Any binder to this site on HicA, a protein from a Chloroflexota bacterium, had to reconcile greasy and charged chemistry in a small space. A helix and the neighbouring strands placed aliphatic and aromatic side chains among acids and bases, and burying a charge without a partner is costly.

The target sequence was: MSTLARRQKLYGKISNKRCKNVRFKDICALLEMYDWVLDRIARNSHYIYVHQDYEGIVNIPRPHDSPNVKLPYCRNALRAIQEVINDDE

The starting binder, a 117-residue nanobody, was: QVQLQESGGGLVEAGGSLRLSCLGSGLTFGKRNAGWFRQAPGKEREFVASIAGNGRYTNYADSVKGRFTISRDNAKNTVYLQMSSLKPEDTAVYYCAGVDSDYNIVWGQGTQVTVSS

Modelled complex:
């Protein structure tokens, strides 16, 4: 499967409104596939992502007792990714 | 498993230059985000620079912008930090950072950079 096809499949999975569980590694991989870069790991294992075409940050907390990231963080990441894509077009 | 080995640190006079290297081993290093962090005595480890797995995007701490350049050679599994116009404030242990297949941060052992005035 091509890199683009893997990216689109993962985006589709994570953006699906019926998806209730998003793994930490999947949202991090998606950010990386859209050229977001890990800026730092903040207090309480919060991974801070940046993108050169985006003025803000994306914060993804690494969960301690679950592989899954809480949905509001995932939705915020998707919104930020879409803003970069839309601006690039 | 990703393992990281830094090299290139040393003692340099203010205004000088150094090039740090980070050689990675393991299945995913050459295609993943990598970066440099530093830690001065008595301070928390701080971000210096990062580079996307494909090499197209970089980010820098404000304190090093214009002076430091991060790059990578994925064929050699190596990430570099070219440091110029060094200041005494840049004195720290510099750590290479990568991520493993579960997106855990993997750290190297660190290399000392000391900038004398």
């Amino acid at each position: 499967m091509s890199t683009l096809a893997r990216r689109q499949k993962l985006y589709g999975k994570i953006s699906n409104k019926r998806c209730k569980n998003v793994r930490f590694k999947d949202i991090c991989a998606l950010l990386e596939m859209y050229d977001w870069v890990l800026d730092r790991i903040a207090r309480n294992s919060h991974y801070i992502y940046v993108h050169q075409d985006y003025e803000g940050i994306v914060n993804i907390p690494r969960p301690h007792d679950s592989p899954n990231v809480k949905l509001p963080y995932c939705r915020n990441a998707l919104r930020a990714i879409q803003e970069v894509i839309n601006d690039d077009e | 498993q990703v393992q990281l080995q830094e090299s290139g640190g040393g003692l340099v006079e203010a205004g000088g230059s150094l090039r740090l290297s980070c050689l990675g081993s393991g299945l995913t290093f050459g295609k993943r985000n990598a970066g440099w962090f530093r830690q001065a005595p008595g301070k928390e480890r701080e971000f210096v620079a990062s580079i996307a797995g494909n090499g197209r995007y970089t980010n820098y701490a404000d304190s090093v912008k214009g002076r430091f350049t991060i790059s990578r050679d994925n064929a050699k599994n190596t990430v570099y930090l070219q440091m110029s116009s060094l200041k005494p404030e840049d004195t720290a242990v510099y750590y290479c950072a990568g991520v493993d297949s579960d997106y855990n941060i993997v750290w190297g052992q660190g290399t000392q950079v000391t900038v004398s005035s």

All structures here were computed, and each effect reflects how a model rated the interface, not a measurement. Residues are numbered sequentially along each chain, not by an antibody scheme. Mutations always refer to the nanobody, and each candidate was compared with the parent sequence, meaning the best design up to that point.

The first candidate carried Lys31Tyr+Ser50Tyr, in CDR1 and CDR2. The starting nanobody had no reliable placement on HicA, so neither old residue had known partners. The pair was predicted to destabilize the complex and was dropped. The placement remained uncertain, leaving no contacts to explain the loss.

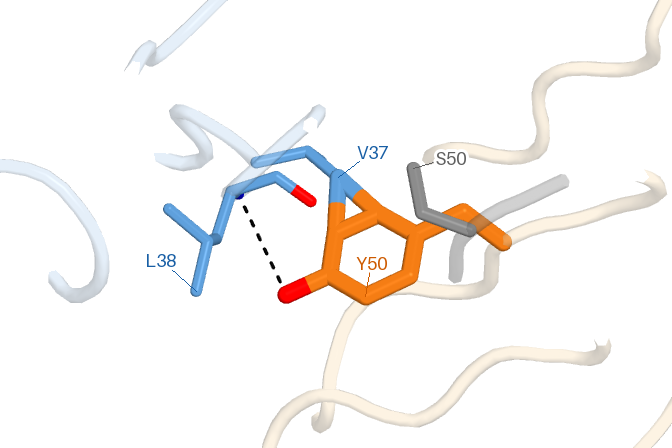
Ser50Tyr near target Val37 and Leu38, with the old side chain in gray, the new one in orange and target residues in blue. The close-ups each come from a single predicted structure, whose polar contacts are dashed; a bond that most other predictions lack is treated as absent in the text.

Gly30Pro+Arg56Val+Ile105Glu changed one residue in each CDR, again with no known contacts to lose. Predicted stability stayed about the same, and the parent sequence was retained. This candidate had no dependable orientation either, so it revealed little about these positions.

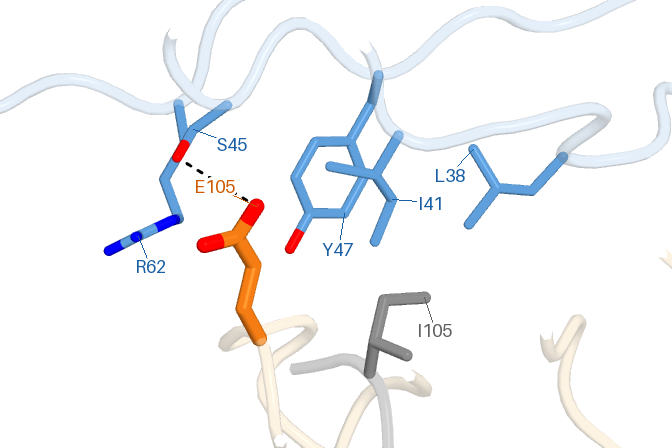
Ile105Glu with target Leu38, Ile41, Ser45, Tyr47 and Arg62.

Next, Ser50Trp+Val99Leu enlarged a CDR2 and a CDR3 residue of the same unplaced nanobody. These mutations were predicted to stabilize the complex and became part of the parent sequence. A defined interface emerged: Trp50 lay against target Val37, Leu38 and Asp39 and hydrogen-bonded to the Leu38 backbone, while Leu99 met the Leu38 side chain. The added hydrophobic surface may have anchored the nanobody on this strand, although the two contributions could not be separated.

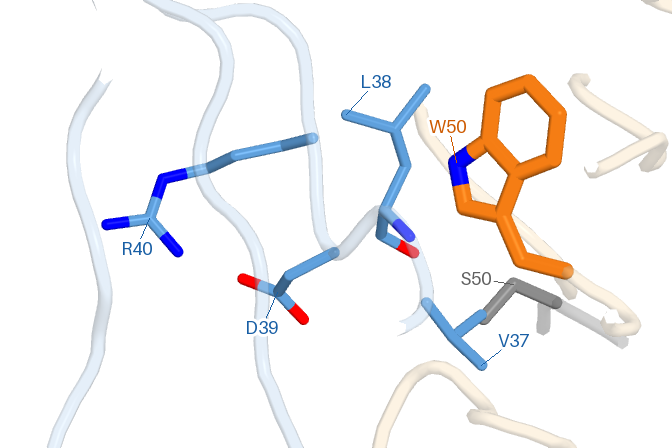
Ser50Trp with target Val37, Leu38, Asp39 and Arg40.

Asn33Gln+Ala52Gln+Tyr103Gly altered that interface. In CDR1, Asn33 had hydrogen-bonded to target Glu32 and the Leu38 backbone, and Ala52 in CDR2 had grazed target Val37. In CDR3, Tyr103 had covered the target helix at Phe24, Lys25, Cys28, Ala29 and Glu32. The model predicted a less stable complex, and the set was discarded. The docking became uncertain again, plausibly because glycine left the helix uncovered, though either glutamine could have contributed.

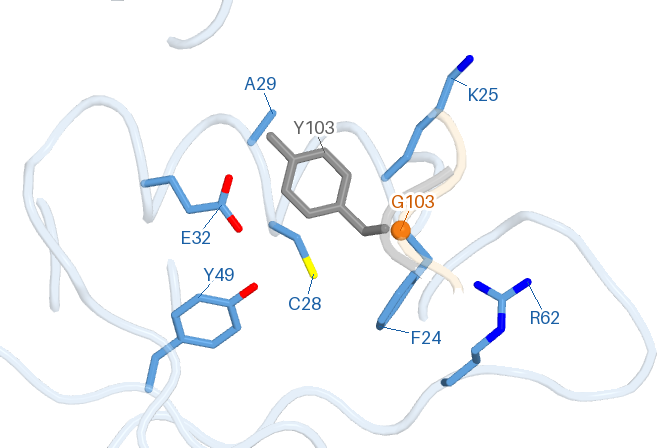
Tyr103Gly with target Phe24, Lys25, Cys28, Ala29, Glu32, Tyr49 and Arg62.

Asn33Tyr+Tyr103Trp replaced the same hydrogen-bonding asparagine and helix-covering tyrosine with larger aromatics. A large stabilization was predicted, and both were carried forward. Tyr33 gave up the bonds to target Glu32 but rested on Val37 and Leu38 and kept the bond to the Leu38 backbone. Trp103 still covered the helix, extended its packing to target Tyr47 and hydrogen-bonded to target Glu32 and Tyr49. Its broad indole probably suited the junction of helix and strands, but the credit belonged to the pair.

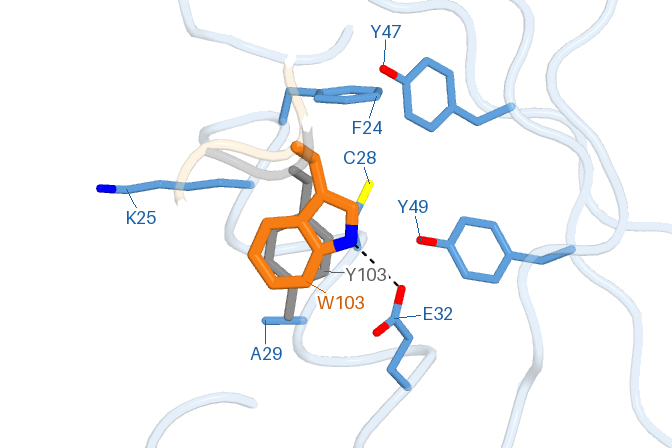
Tyr103Trp with target Phe24, Lys25, Cys28, Ala29, Glu32, Tyr47 and Tyr49.

Phe29Ser+Tyr33Gly+Trp103Tyr followed. Phe29 in CDR1 had no consistent partner, whereas Tyr33 lay on target Val37 and Leu38, and Trp103 spanned the helix and target Tyr47. The candidate was predicted to destabilize the complex greatly and was rejected. Gly33 made no lasting contact, and Trp50 lost its bond to the target Leu38 backbone. Tyr103 held the helix but lacked the packing against target Tyr47 and the bond to Tyr49. Weakening both patches together likely explained the drop.

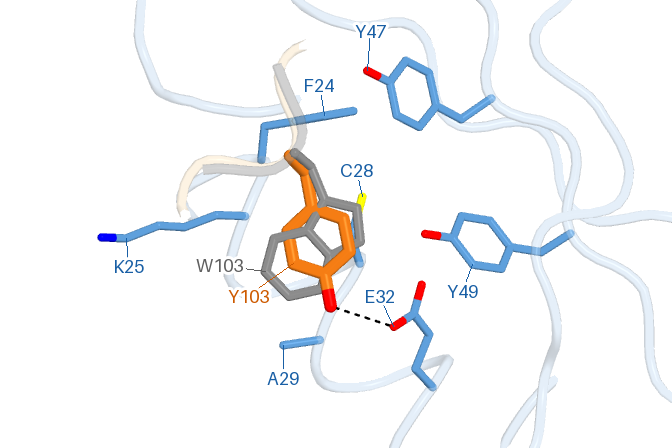
Trp103Tyr with target Phe24, Lys25, Cys28, Ala29, Glu32, Tyr47 and Tyr49.

In Tyr57Phe+Leu99Pro, the CDR2 tyrosine had touched target Val37 and hydrogen-bonded to Asp39, while Leu99 had only brushed target Leu38, Ile41 and Tyr47. The prediction was a far less stable complex, so neither was kept. No trustworthy arrangement remained. Phenylalanine lacked the bonding hydroxyl, but proline, which restricts the backbone and has no amide hydrogen, may have mattered more by distorting the base of CDR3.

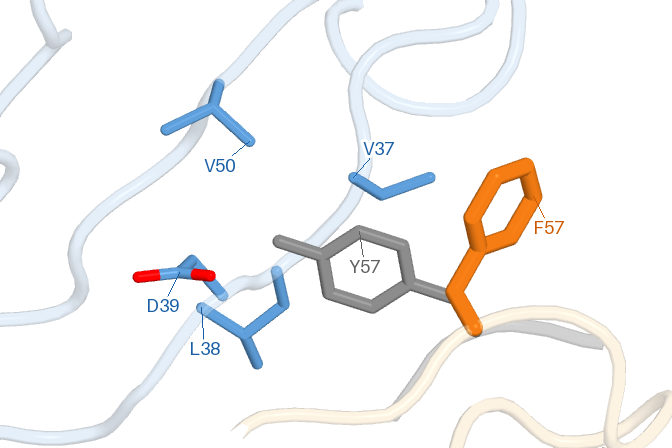
Tyr57Phe laid onto the parent sequence's pose, with target Val37, Leu38, Asp39 and Val50.

Ser101Asp+Asp102Glu+Ile105Pro was confined to CDR3. Ser101 had skimmed target Lys25, Asp102 had formed a salt bridge with that lysine, and Ile105 had leaned on target Ile41. Together they were predicted to destabilize the complex severely, and they were set aside. The nanobody lost its defined position despite the extra negative charge offered to the lysine. A longer acid might have fitted poorly, or proline might have bent the loop.

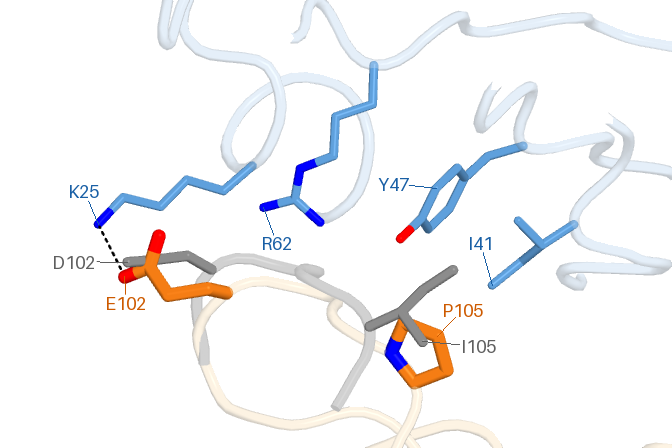
Asp102Glu and Ile105Pro with target Lys25, Ile41, Tyr47 and Arg62.

Leu99Val+Ser101Arg+Asp102Ser changed the two neighbours of target Lys25, along with the leucine that lightly met target Leu38, Ile41 and Tyr47. Predicted stability fell sharply, and the parent sequence stood. The model could not settle on an interface. Removing the salt-bridging acid and adding a positive charge beside the lysine was a plausible cause, though the shorter valine could have shared the blame.

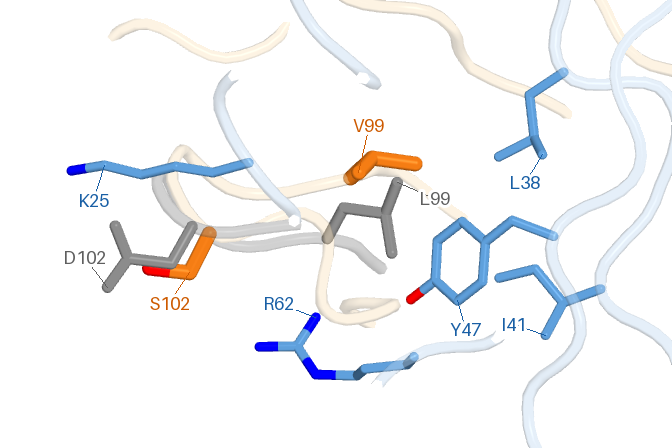
Asp102Ser and Leu99Val with target Lys25, Leu38, Ile41, Tyr47 and Arg62.

Trp50Ser+Trp103Tyr restored two starting residues. Trp50 had contacted target Leu38 and Ile41 and bonded to the Leu38 backbone, while Trp103 had bridged the helix and target Tyr47. This reversal was predicted to destabilize the complex and was not adopted. Ser50 only just reached target Asp39, and Tyr103 again lacked the packing on target Tyr47 and the bond to Tyr49. Tyr33 gained contact with target Arg40 and Ile41 but lost its bond to the Leu38 backbone, and apparently could not make up for the smaller side chains.

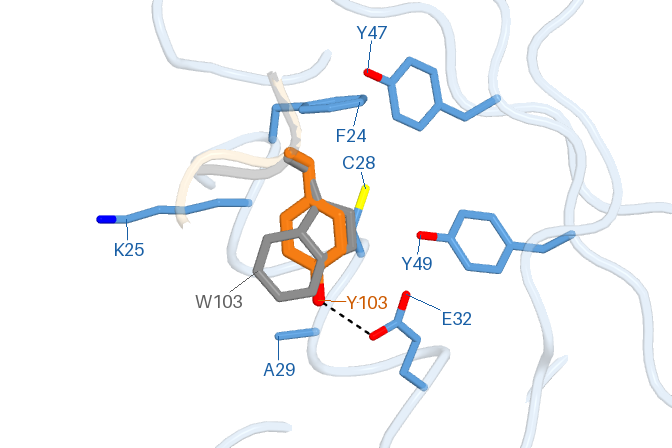
Trp103Tyr with target Phe24, Lys25, Cys28, Ala29, Glu32, Tyr47 and Tyr49.

Tyr33Glu+Leu99Arg put charges where the tyrosine had lain on target Val37 and Leu38 and the leucine had skirted target Leu38, Ile41 and Tyr47. The computed effect was a large destabilization, and both were discarded. No clear binding mode survived, perhaps because the charges would have had to shed water against a largely nonpolar patch.

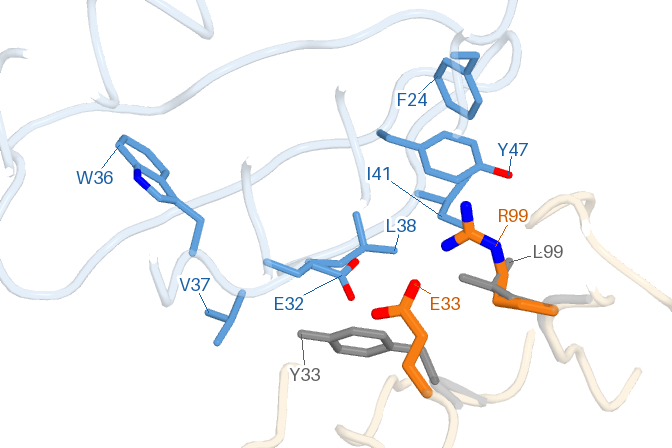
Tyr33Glu and Leu99Arg laid onto the parent sequence's pose, with target Phe24, Glu32, Val37, Leu38, Ile41 and Tyr47.

Tyr33Leu+Arg56Leu+Ser101Gly also replaced the tyrosine on target Val37 and Leu38. Arg56 in CDR2 had no regular partner, and Ser101 had only a glancing contact with target Lys25. The trio was predicted to stabilize the complex and formed the new parent sequence. Leu33 nestled against target Leu38, Arg40 and Ile41, while Leu56 and Gly101 made no persistent contact. Trp50 left target Leu38, rested on Arg40 and moved its hydrogen bond to the Ile41 backbone, and Tyr57 gained target Val50. A compact hydrophobe at 33 may have allowed a closer fit along the strand, although indirect effects of the other two mutations remained possible.

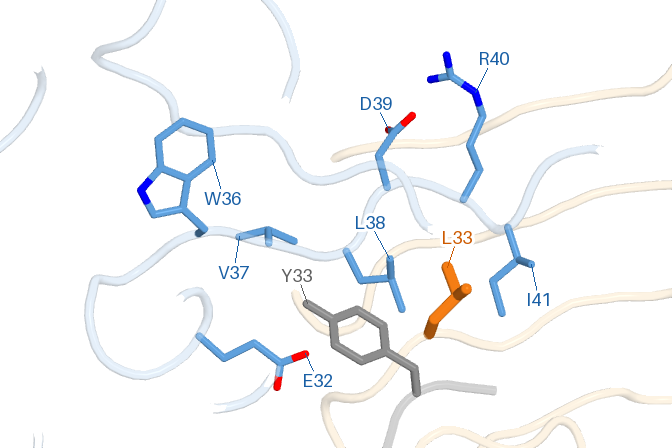
Tyr33Leu with target Glu32, Trp36, Val37, Leu38, Asp39, Arg40 and Ile41.

Leu33Asp+Tyr57Trp+Asp102Glu touched all three CDRs. Leu33 had sat against target Leu38, Arg40 and Ile41, Tyr57 against target Val37 and Val50, and Asp102 had paired with target Lys25. The complex was predicted to be much less stable, so the candidate was dropped. Its orientation was unresolved. Like the earlier glutamate, an acid at 33 probably suited the nonpolar patch badly, but the larger residues at 57 and 102 were also suspects.

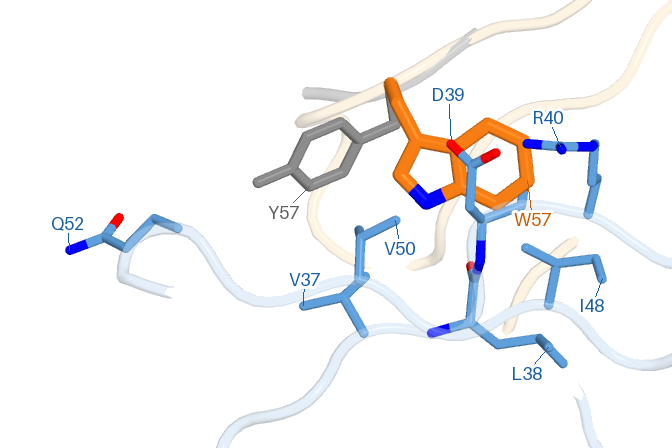
Tyr57Trp laid onto the parent sequence's pose, with target Val37, Leu38, Asp39, Arg40, Ile48, Val50 and Gln52.

Ala52Leu+Asn104Tyr enlarged an alanine at the fringe of target Val37 and Leu38 and a CDR3 asparagine that hydrogen-bonded to target Arg62. Strong destabilization was predicted, and neither went forward. The nanobody could no longer be placed with confidence. Crowding at 52 would fit the earlier loss with glutamine there, though disruption of the bond to Arg62 was equally possible.

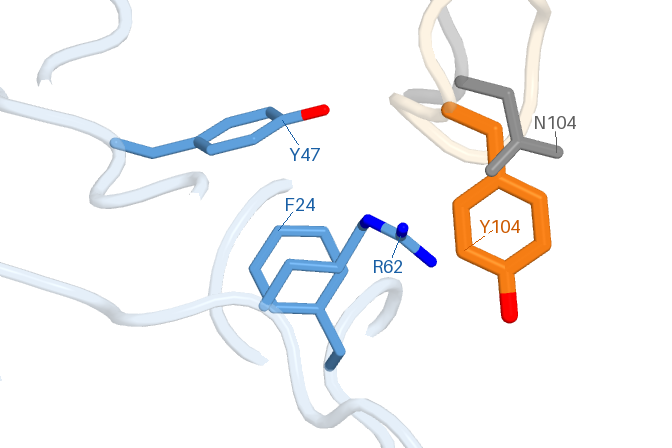
Asn104Tyr with target Phe24, Tyr47 and Arg62.

Trp103Arg+Asn104Tyr paired that same change to the partner of target Arg62 with replacement of the tryptophan, which covered the helix and hydrogen-bonded to target Glu32 and Tyr49. This was predicted to destabilize the complex heavily and was rejected. No credible interface formed. Arginine might have paired with target Glu32, but it lacked a broad ring and brought positive charge near target Lys25 and Arg62. Tyr104 could also have been responsible.

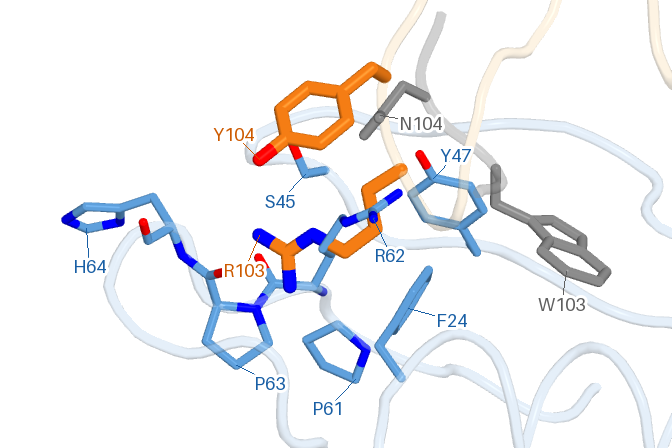
Trp103Arg and Asn104Tyr laid onto the parent sequence's pose, with target Phe24, Ser45, Tyr47, Pro61, Arg62, Pro63 and His64.

Asn59His+Trp103Glu changed the same tryptophan and a CDR2 asparagine that bonded to the side chain and backbone of target Asp39 and touched Arg40. Here the model predicted a steep loss of stability, and the parent sequence was unchanged. His59 kept the side-chain bond and the Arg40 contact but lost the backbone bond. Glu103 touched target Phe24 and Tyr47, yet left most of the helix patch bare and sat close to target Glu32. Lost packing and repulsion between the two acids seemed the likeliest explanation.

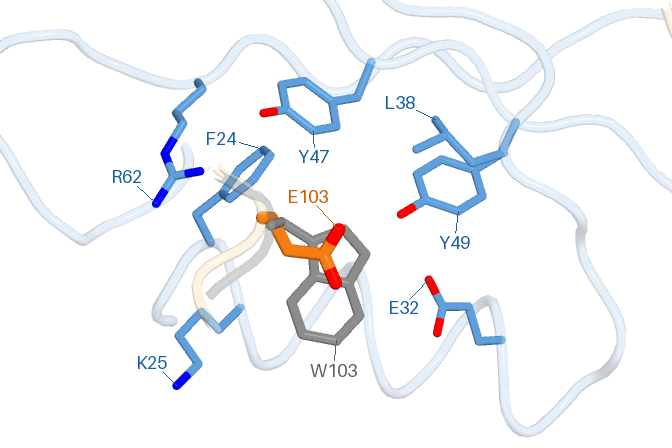
Trp103Glu with target Phe24, Lys25, Glu32, Leu38, Tyr47, Tyr49 and Arg62.

Trp50Ser+Asn54Ser+Tyr57Phe trimmed CDR2. Trp50 had rested on target Arg40 and Ile41 and bonded to the Ile41 backbone, Asn54 had touched target Val37, and Tyr57 had met target Val37 and Val50. The set was predicted to destabilize the complex greatly and was not kept. Ser50 scarcely reached target Asp39 and Arg40, Ser54 had no stable partner, and Phe57 retained only Val37. A new salt bridge from nanobody Arg32 to target Glu32 did not compensate, suggesting that covering the strand mattered more.

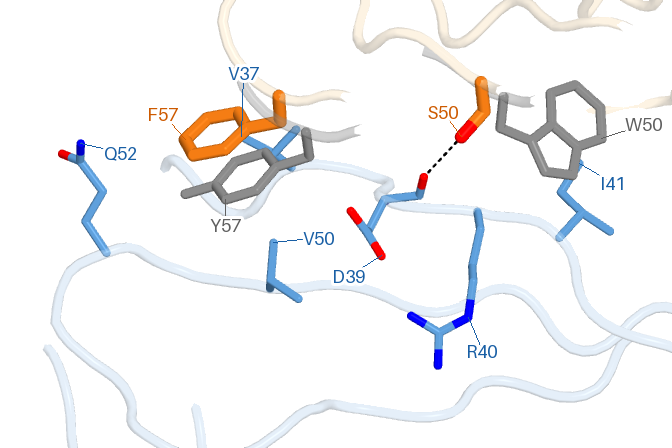
Tyr57Phe and Trp50Ser with target Val37, Asp39, Arg40, Ile41, Val50 and Gln52.

Tyr57Leu+Asn59Ser replaced the tyrosine on target Val37 and Val50 and the asparagine bonded to target Asp39. Predicted stability was essentially unchanged, and the parent sequence stayed. Leu57 touched only Val37, and Ser59 made faint contact with Asp39 and Arg40, without the hydrogen bonds. The lost interactions therefore seemed dispensable, which also made Tyr57Phe a less likely cause of the earlier losses.

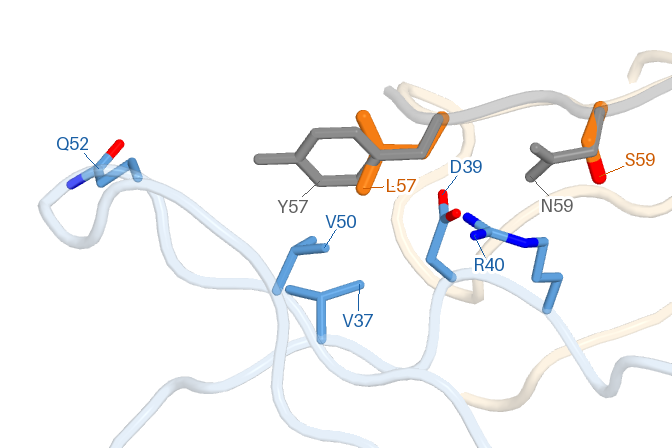
Tyr57Leu and Asn59Ser with target Val37, Asp39, Arg40, Val50 and Gln52.

The best design overall differed from the start by Asn33Leu+Ser50Trp+Arg56Leu+Val99Leu+Ser101Gly+Tyr103Trp. It was predicted to form a far more stable complex, with a confidently modelled interface.

Its sequence was: QVQLQESGGGLVEAGGSLRLSCLGSGLTFGKRLAGWFRQAPGKEREFVAWIAGNGLYTNYADSVKGRFTISRDNAKNTVYLQMSSLKPEDTAVYYCAGLDGDWNIVWGQGTQVTVSS

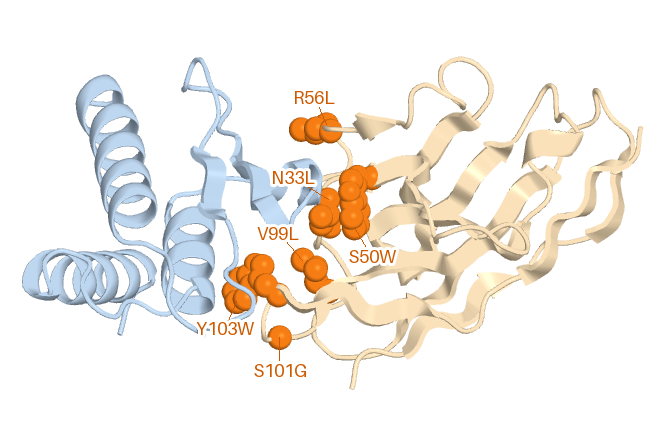
The whole final complex, with the target in pale blue, the binder in pale orange and side chains that differ from the start as orange spheres.

The predictions favored a binder that covered both the helix and the adjacent strand with large or hydrophobic side chains. Tryptophan at 103 was preferred over the target helix from Lys25 to Glu32, where it also reached target Tyr47 and hydrogen-bonded to Glu32 and Tyr49. On the strand, they favored tryptophan at 50, bonded to the target backbone, and a hydrophobe at 33, with leucine against target Leu38, Arg40 and Ile41 in the best design. Around these, nanobody Asp102 paired with target Lys25, Asn104 bonded to target Arg62, and Ile105 met target Ile41, and no candidate that changed them improved the prediction. Positions 57 and 59 appeared more forgiving.

The predictions disfavored glycine or charge at 33 and 103, serine at 50, larger residues at 52, arginine at 99, proline in CDR3 and replacement of Asp102 or Asn104. Because every candidate combined mutations, these preferences remained inferences about individual positions.